# A nanobody against a RelE/StbE family toxin

The surface this nanobody covers is built from helices, a short strand and neighbouring loops, with hydrophobic side chains set among polar and charged ones. It belongs to a RelE/StbE family mRNA interferase, a type II toxin from Chloroflexota.

Target sequence: MRKTLSPGSSINFRGKGENSAVSYQVRLRRAAQKQLDGLAGRDYQAVATAISHLEHEPRPRRVRKLAESGLWRTRVGRYRVIYTINDDEHLIVVVRVAGRSGATYRKL

Starting nanobody: EVQLVESGGGLVQAGGSLGLSCSASGLTFSRRIVGWYRQAPGKQREFVARILNGILIHYADTVKGRFTISRDNAKNTVYLQMNSLKPEDTAVYYCSSDRFGRDEYWGQGTLVTVSS

Predicted starting complex, target first:
Amino acid sequence: MRKTLSPGSSINFRGKGENSAVSYQVRLRRAAQKQLDGLAGRDYQAVATAISHLEHEPRPRRVRKLAESGLWRTRVGRYRVIYTINDDEHLIVVVRVAGRSGATYRKL
Amino acid sequence: EVQLVESGGGLVQAGGSLGLSCSASGLTFSRRIVGWYRQAPGKQREFVARILNGILIHYADTVKGRFTISRDNAKNTVYLQMNSLKPEDTAVYYCSSDRFGRDEYWGQGTLVTVSS
């Protein structure tokens, strides 16, 4: 395995448009990555696009803050993307990609 | 073993064009972010371009309109076509691939020199 250095230079890989605000780095927890990887083509594209957009808009227009956990939730079709925002580090961590109604699907 | 191998670097005159390629073994580029980065001597590595699924394409402002990233899934290869090259484009160009920050891999780099 070849892993190149670049200590603390992660901001460089985002690409920044000339009229963009601060860009965030988006990472997925392992469980969220597995959930995303399991989506079928069109659903994968829609959810991956929405997750990528968080780099430029961490709080999309209809996002909800989940009061008890401090997590954020945004809807993408029939899926919900649940994530953290760290403004000091400009870091977003997606913790879950969930489909269907929470009442039935919450049985973890 | 995962390897990313860049090729296509060389010497070119200002205003010229050069095509880079990045081929992978031990992993498949589908559903992965693949990007190009560059590092000039004495400078920090900087972002050039990245692609996810062929439709999520981003460029650094300094290369927008001159460089084109593309992907061929059948060949498991990502390309960077560089047009209208300038001396400030001189750098080692690196290919990188990850899944939103996870399972990150880098190539060894290929040198591009743009002469006046």

Numbering runs sequentially along each chain, not by an antibody scheme. Every structure here, and every gain, loss or tie, is a computed estimate rather than a measurement. Each mutant is made from the running best and compared with it.

## G101F

Binder G101, in CDR3, has no lasting contact with the target. With phenylalanine there, predicted affinity is lower. The ring reaches target Q25, but that contact may not repay the loss of glycine's flexibility.

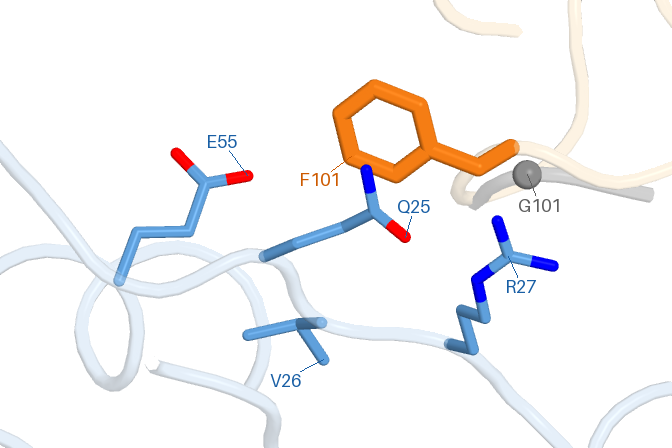
G101F near target Q25, V26 and R27, with the old side chain gray, the new one orange and target residues blue. Dashes in these pictures mark polar contacts in a single prediction; the text counts only contacts that most of the models share.

## F100L

Binder F100, also in CDR3, nestles against target L28, L36, A48, I51 and S52. The predicted effect of leucine is strongly negative. The mutant cannot be placed reliably on the target, which suggests that this largely hydrophobic patch needs more than a smaller aliphatic side chain.

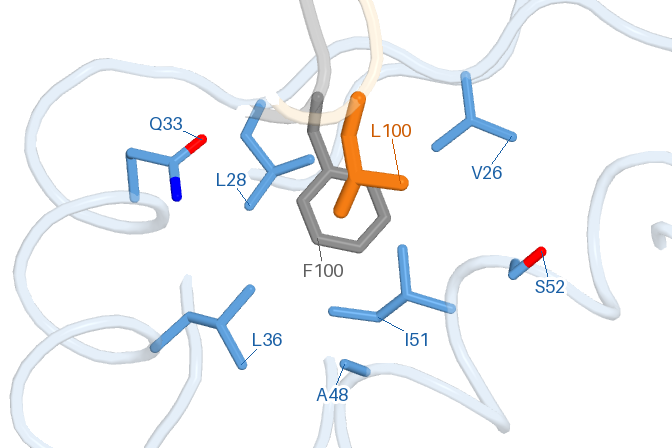
F100L among target L28, L36, A48, I51 and S52.

## R50N

In CDR2, binder R50 hydrogen-bonds to target S52 and forms a salt bridge with E55. The asparagine mutant scores about the same and is not kept. The binder repositions, and N50 only grazes target R14. Those polar links seem dispensable in this setting, perhaps because the new placement compensates.

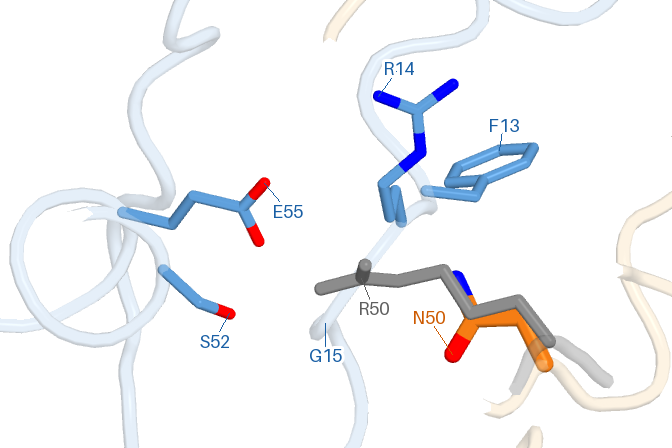
R50N with target R14, S52 and E55.

## R102Q

Binder R102, in CDR3, hydrogen-bonds to the backbone of target L28 and leans on Q33 and the like-charged R30. Glutamine leaves predicted affinity essentially unchanged, so arginine stays. In an altered pose, Q102 retains only the backbone bond. Relief of charge repulsion may offset the lost packing.

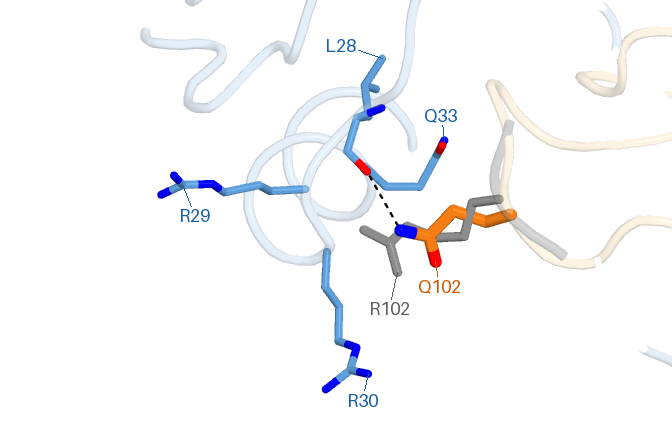
R102Q beside target L28, R30 and Q33.

## F100P

This swap puts proline in place of the binder ring that lies against target L28, L36, A48, I51 and S52. The mutant is predicted to bind far more weakly, and no dependable binding arrangement emerges. Like leucine, proline probably underfills the patch, and it also constrains the backbone.

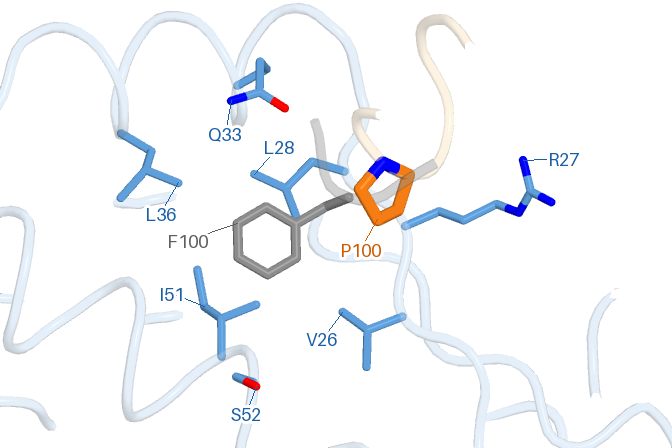
F100P laid onto the earlier design's pose, near target L28, L36 and I51.

## H58L and R99K

Binder H58, in CDR2, brushes target R14, S52 and H56, while R99, in CDR3, rests on target Q33 and forms a salt bridge with D37. The double mutant is superior by the score and becomes the running best.

K99 preserves both of arginine's interactions, and L58 lightly touches target L5, G8 and H56. The binder settles differently, with its R102 losing contact with target Q33. The contacts offer no clear explanation, and neither swap can be credited alone.

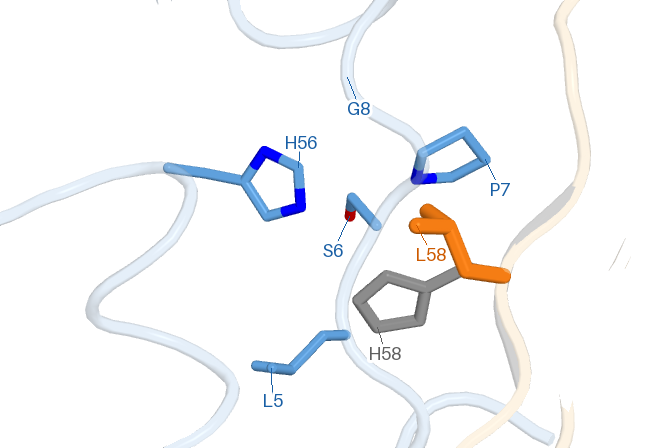
H58L near target L5, G8 and H56, with the old binder laid onto the new pose.

## F100W

In the running best, binder F100 contacts target L28, L36 and I51. Tryptophan gives higher predicted affinity and is carried forward. W100 lies against target V26, L28 and I51, while the accompanying movement takes binder I55 off target Q45. The broader ring plausibly covers the hydrophobic patch better, consistent with the losses for smaller residues.

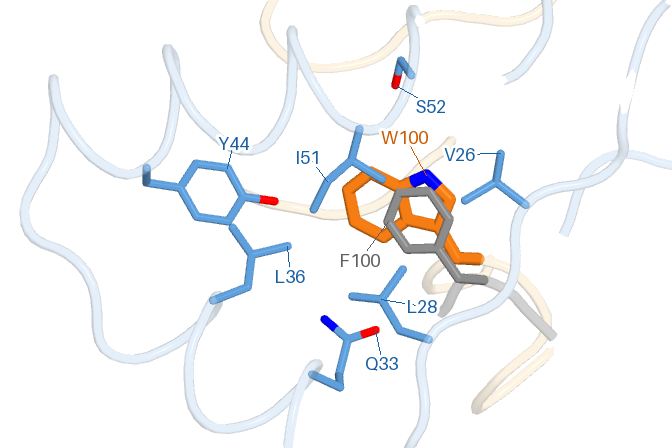
F100W among target V26, L28, L36 and I51.

## R31L

Binder R31, in CDR1, hydrogen-bonds to the backbone of target D37 and L39. It also lies against target Y44 and bonds to it through its own backbone. With leucine, predicted affinity is much lower.

Of these contacts, only the bond to Y44 survives. In the changed pose, binder L52 meets target A48 and binder W100 bonds to target S52, evidently without making up the loss. Leucine has no side-chain donors to offer the target's carbonyls, which is the likely problem.

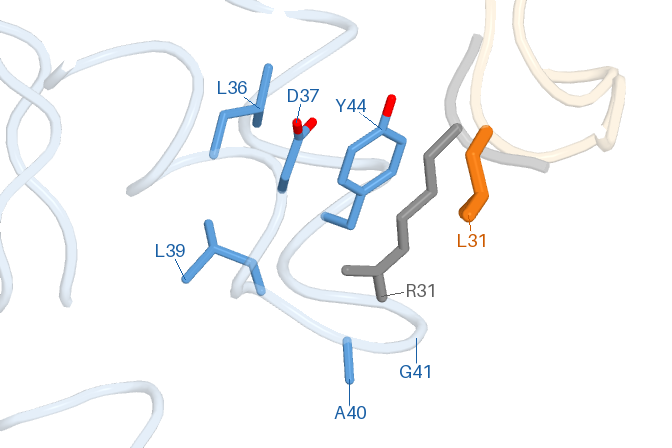
R31L beside target D37, L39 and Y44.

## R50V

Binder R50 now has just its salt bridge to target E55. The valine mutant is far inferior by the score. V50 merely skims target I11 and R14, and as the binder moves, its F47 gains target G15 while its L56 loses target T49.

Asparagine also gave up the salt bridge, at no evident cost, so charge alone is an incomplete explanation. Valine's branched, nonpolar shape may fit poorly, or the intervening swaps may have made arginine more important.

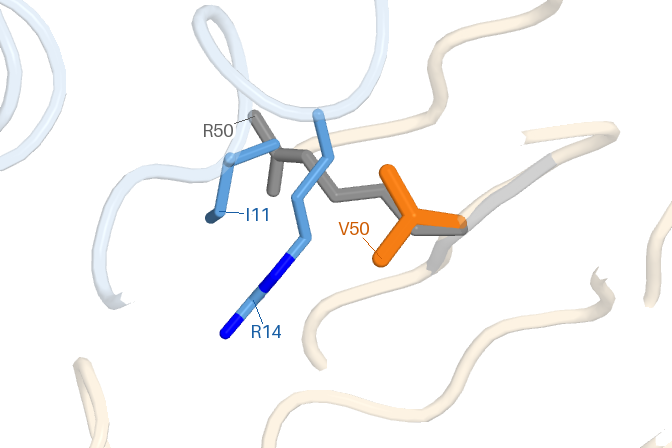
R50V near target I11 and R14, with the old binder laid onto the new pose.

## I55G and L56G

Of these CDR2 neighbours, binder I55 makes no persistent contact and L56 rests on target T49. Two glycines have a large negative predicted effect. Neither holds on to the target, although binder N53 gains a hydrogen bond to target Y44 in the rearranged complex. The loop may become too flexible, but the two swaps cannot be judged separately.

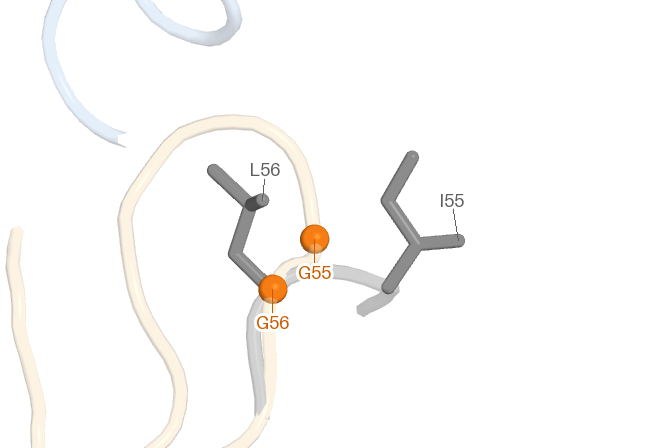
I55G and L56G, with the old binder laid onto the new pose and no target residue close enough to draw.

## L56S

Here binder L56, which rests on target T49, is replaced alone. The serine mutant is predicted to bind more tightly and becomes the running best.

S56 itself has only glancing contact with target T49 and S52. However, the binder reseats so that its L52 meets target A48 and its N53 hydrogen-bonds to target Q45 and T49. The benefit is probably indirect: a small side chain may let its neighbours engage the helix without the looseness of paired glycines.

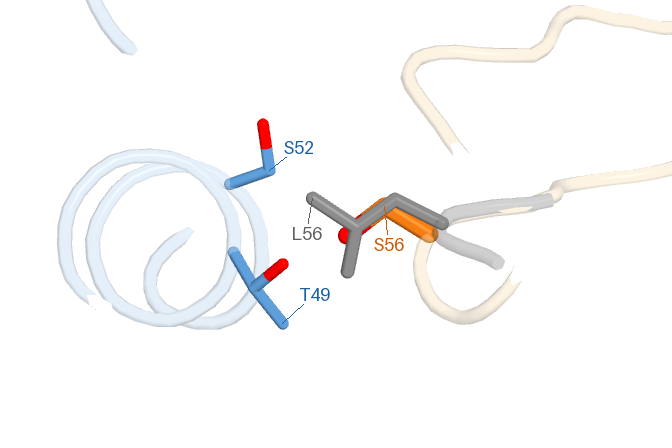
L56S near target T49 and S52, with the old binder laid onto the new pose.

## I55P and G101P

Binder I55 now sits against target T49, and G101 just reaches target R27. With proline at both positions, predicted affinity falls steeply, and the complex cannot be modelled with confidence. Proline may distort CDR2, CDR3 or both.

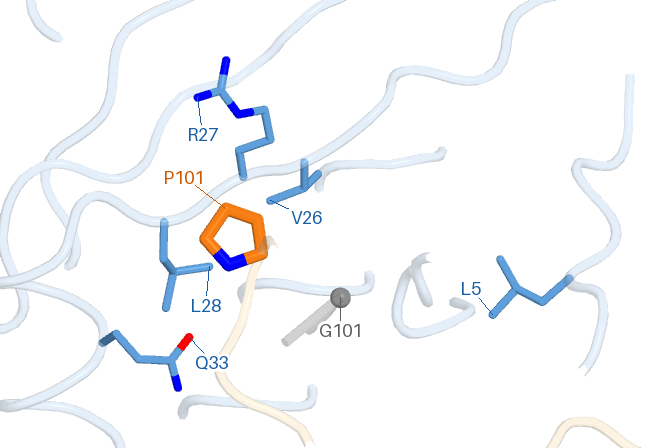
G101P near target V26, R27 and L28.

## K99S

Binder K99 lies along target Q33 and pairs with the carboxylate of D37. The serine mutant is predicted to bind much more weakly. S99 scarcely reaches Q33, and the binder's displacement breaks a hydrogen bond from its W100 to target S52. Arginine and lysine both bridge to D37, so length and positive charge are probably what serine lacks.

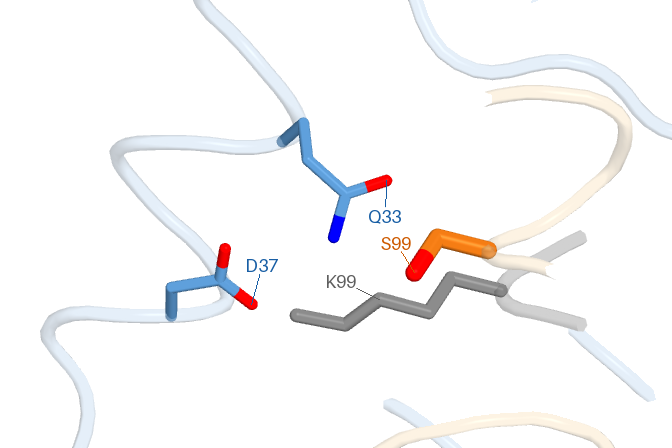
K99S with target Q33 and D37.

## L52K

Binder L52, in CDR2, makes a hydrophobic contact with target A48. The predicted effect of lysine is sharply negative. K52 forms a salt bridge with target E55, but the pose changes, and hydrogen bonds from binder N53 to target T49 and binder W100 to target S52 disappear. The new ion pair seems a poor exchange for the existing fit.

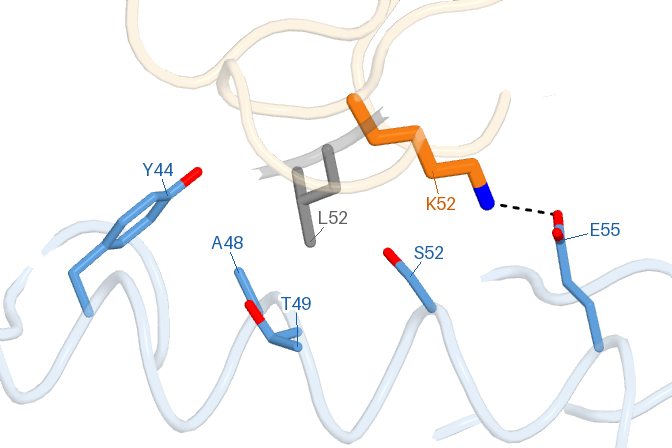
L52K near target A48, S52 and E55.

## R31D

Aspartate replaces the binder arginine that engages target Y44 and the backbone of D37 and L39. This mutant is far inferior by the score, and its position on the target is uncertain. Like leucine, aspartate cannot donate side-chain hydrogen bonds to the carbonyls, and its charge may also repel target D37.

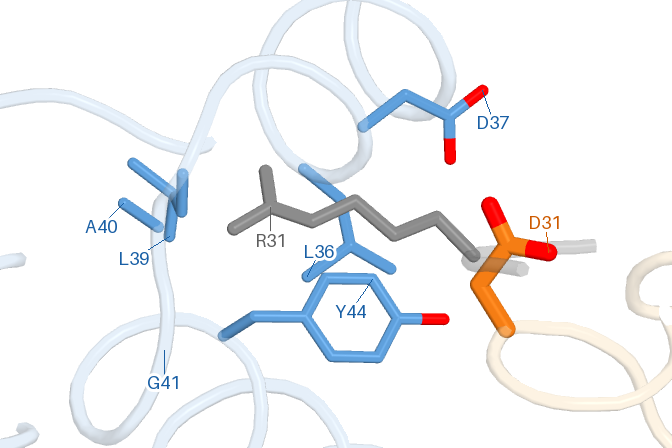
R31D beside target D37, L39 and Y44.

## N53Y

Binder N53, in CDR2, hydrogen-bonds to target Q45 and T49. Predicted affinity is lower with tyrosine. The ring settles against target Y44, but both bonds vanish, as does the one from binder W100 to target S52 when the binder moves. A compact amide appears better matched to these polar partners.

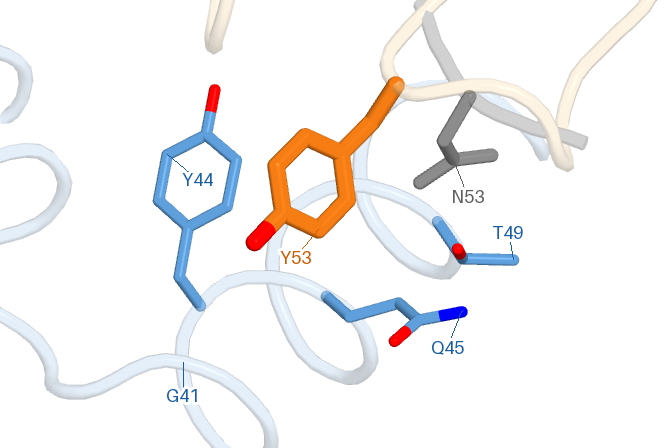
N53Y with target Y44, Q45 and T49.

## Y59R

Binder Y59, in CDR2, has only a faint contact with target G15. Arginine has a strongly negative predicted effect. R59 finds no stable partner, and binder N53 loses its bond to target Q45 in a changed pose. So little direct contact hardly explains the drop; tyrosine may support the nanobody's own structure.

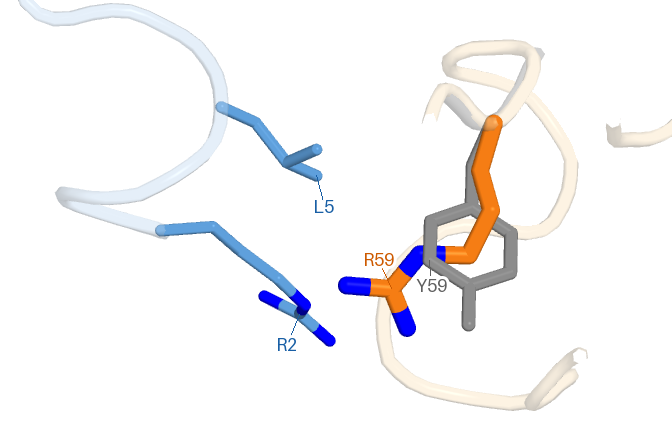
Y59R near target R2 and L5, with the old binder laid onto the new pose.

## W100Y

Binder W100 now spans target V26, L28, L36, A48 and I51 and hydrogen-bonds to S52. The tyrosine mutant is predicted to bind far more weakly. In an adjusted pose, Y100 keeps L28, L36, I51 and the S52 bond, and adds a bond to the backbone of target A48, but loses its packing with V26 and A48. Broad nonpolar coverage seems to matter more than an extra hydrogen bond.

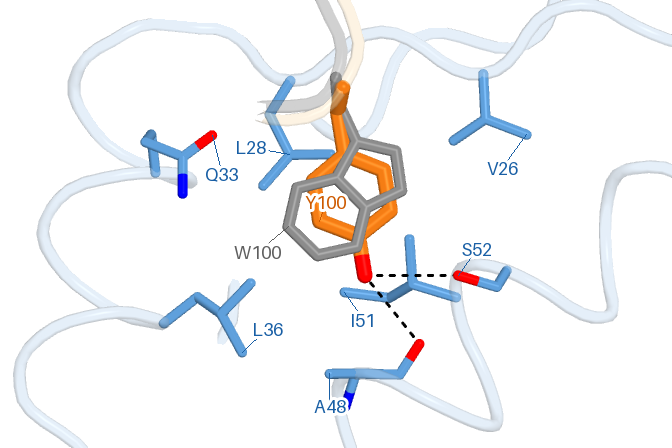
W100Y among target V26, L28, A48, I51 and S52.

## What this target wants from a binder

The best design overall carries L56S, H58L, R99K and F100W. It is far superior to the start by the score, and its interface is modelled with confidence.

Final nanobody: EVQLVESGGGLVQAGGSLGLSCSASGLTFSRRIVGWYRQAPGKQREFVARILNGISILYADTVKGRFTISRDNAKNTVYLQMNSLKPEDTAVYYCSSDKWGRDEYWGQGTLVTVSS

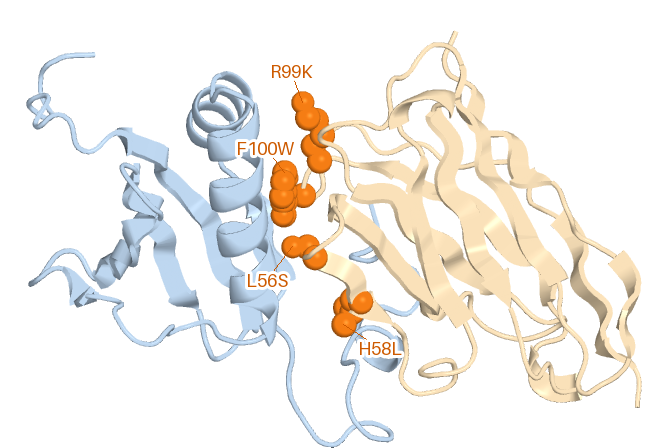
The whole final complex, with the target pale blue, the binder pale orange and side chains that differ from the start as orange spheres.

The predictions favor a broad aromatic side chain at binder position 100, with tryptophan the best tried, covering the hydrophobic patch around target L28 and I51. They also favor arginine at binder 31 for the backbone carbonyls of target D37 and L39, and a long, positive side chain at binder 99 for the D37 carboxylate.

In CDR2, the preferred arrangement has hydrophobic binder L52 against target A48, the amide of binder N53 bonded to target Q45 and T49, and a small serine at binder 56. Binder R50 and Y59 are safest retained, although asparagine at 50 is tolerated in the starting design, as is glutamine at 102. Binder L58 ends up against target H56, but its separate contribution is unknown.

The predictions disfavor shrinking binder position 100, removing arginine at 31 or the charge at 99, and placing valine at 50 or phenylalanine at 101. They also disfavor the paired glycines and paired prolines tried in the loops, and new contacts that come at the expense of the hydrogen bonds along the target's helix.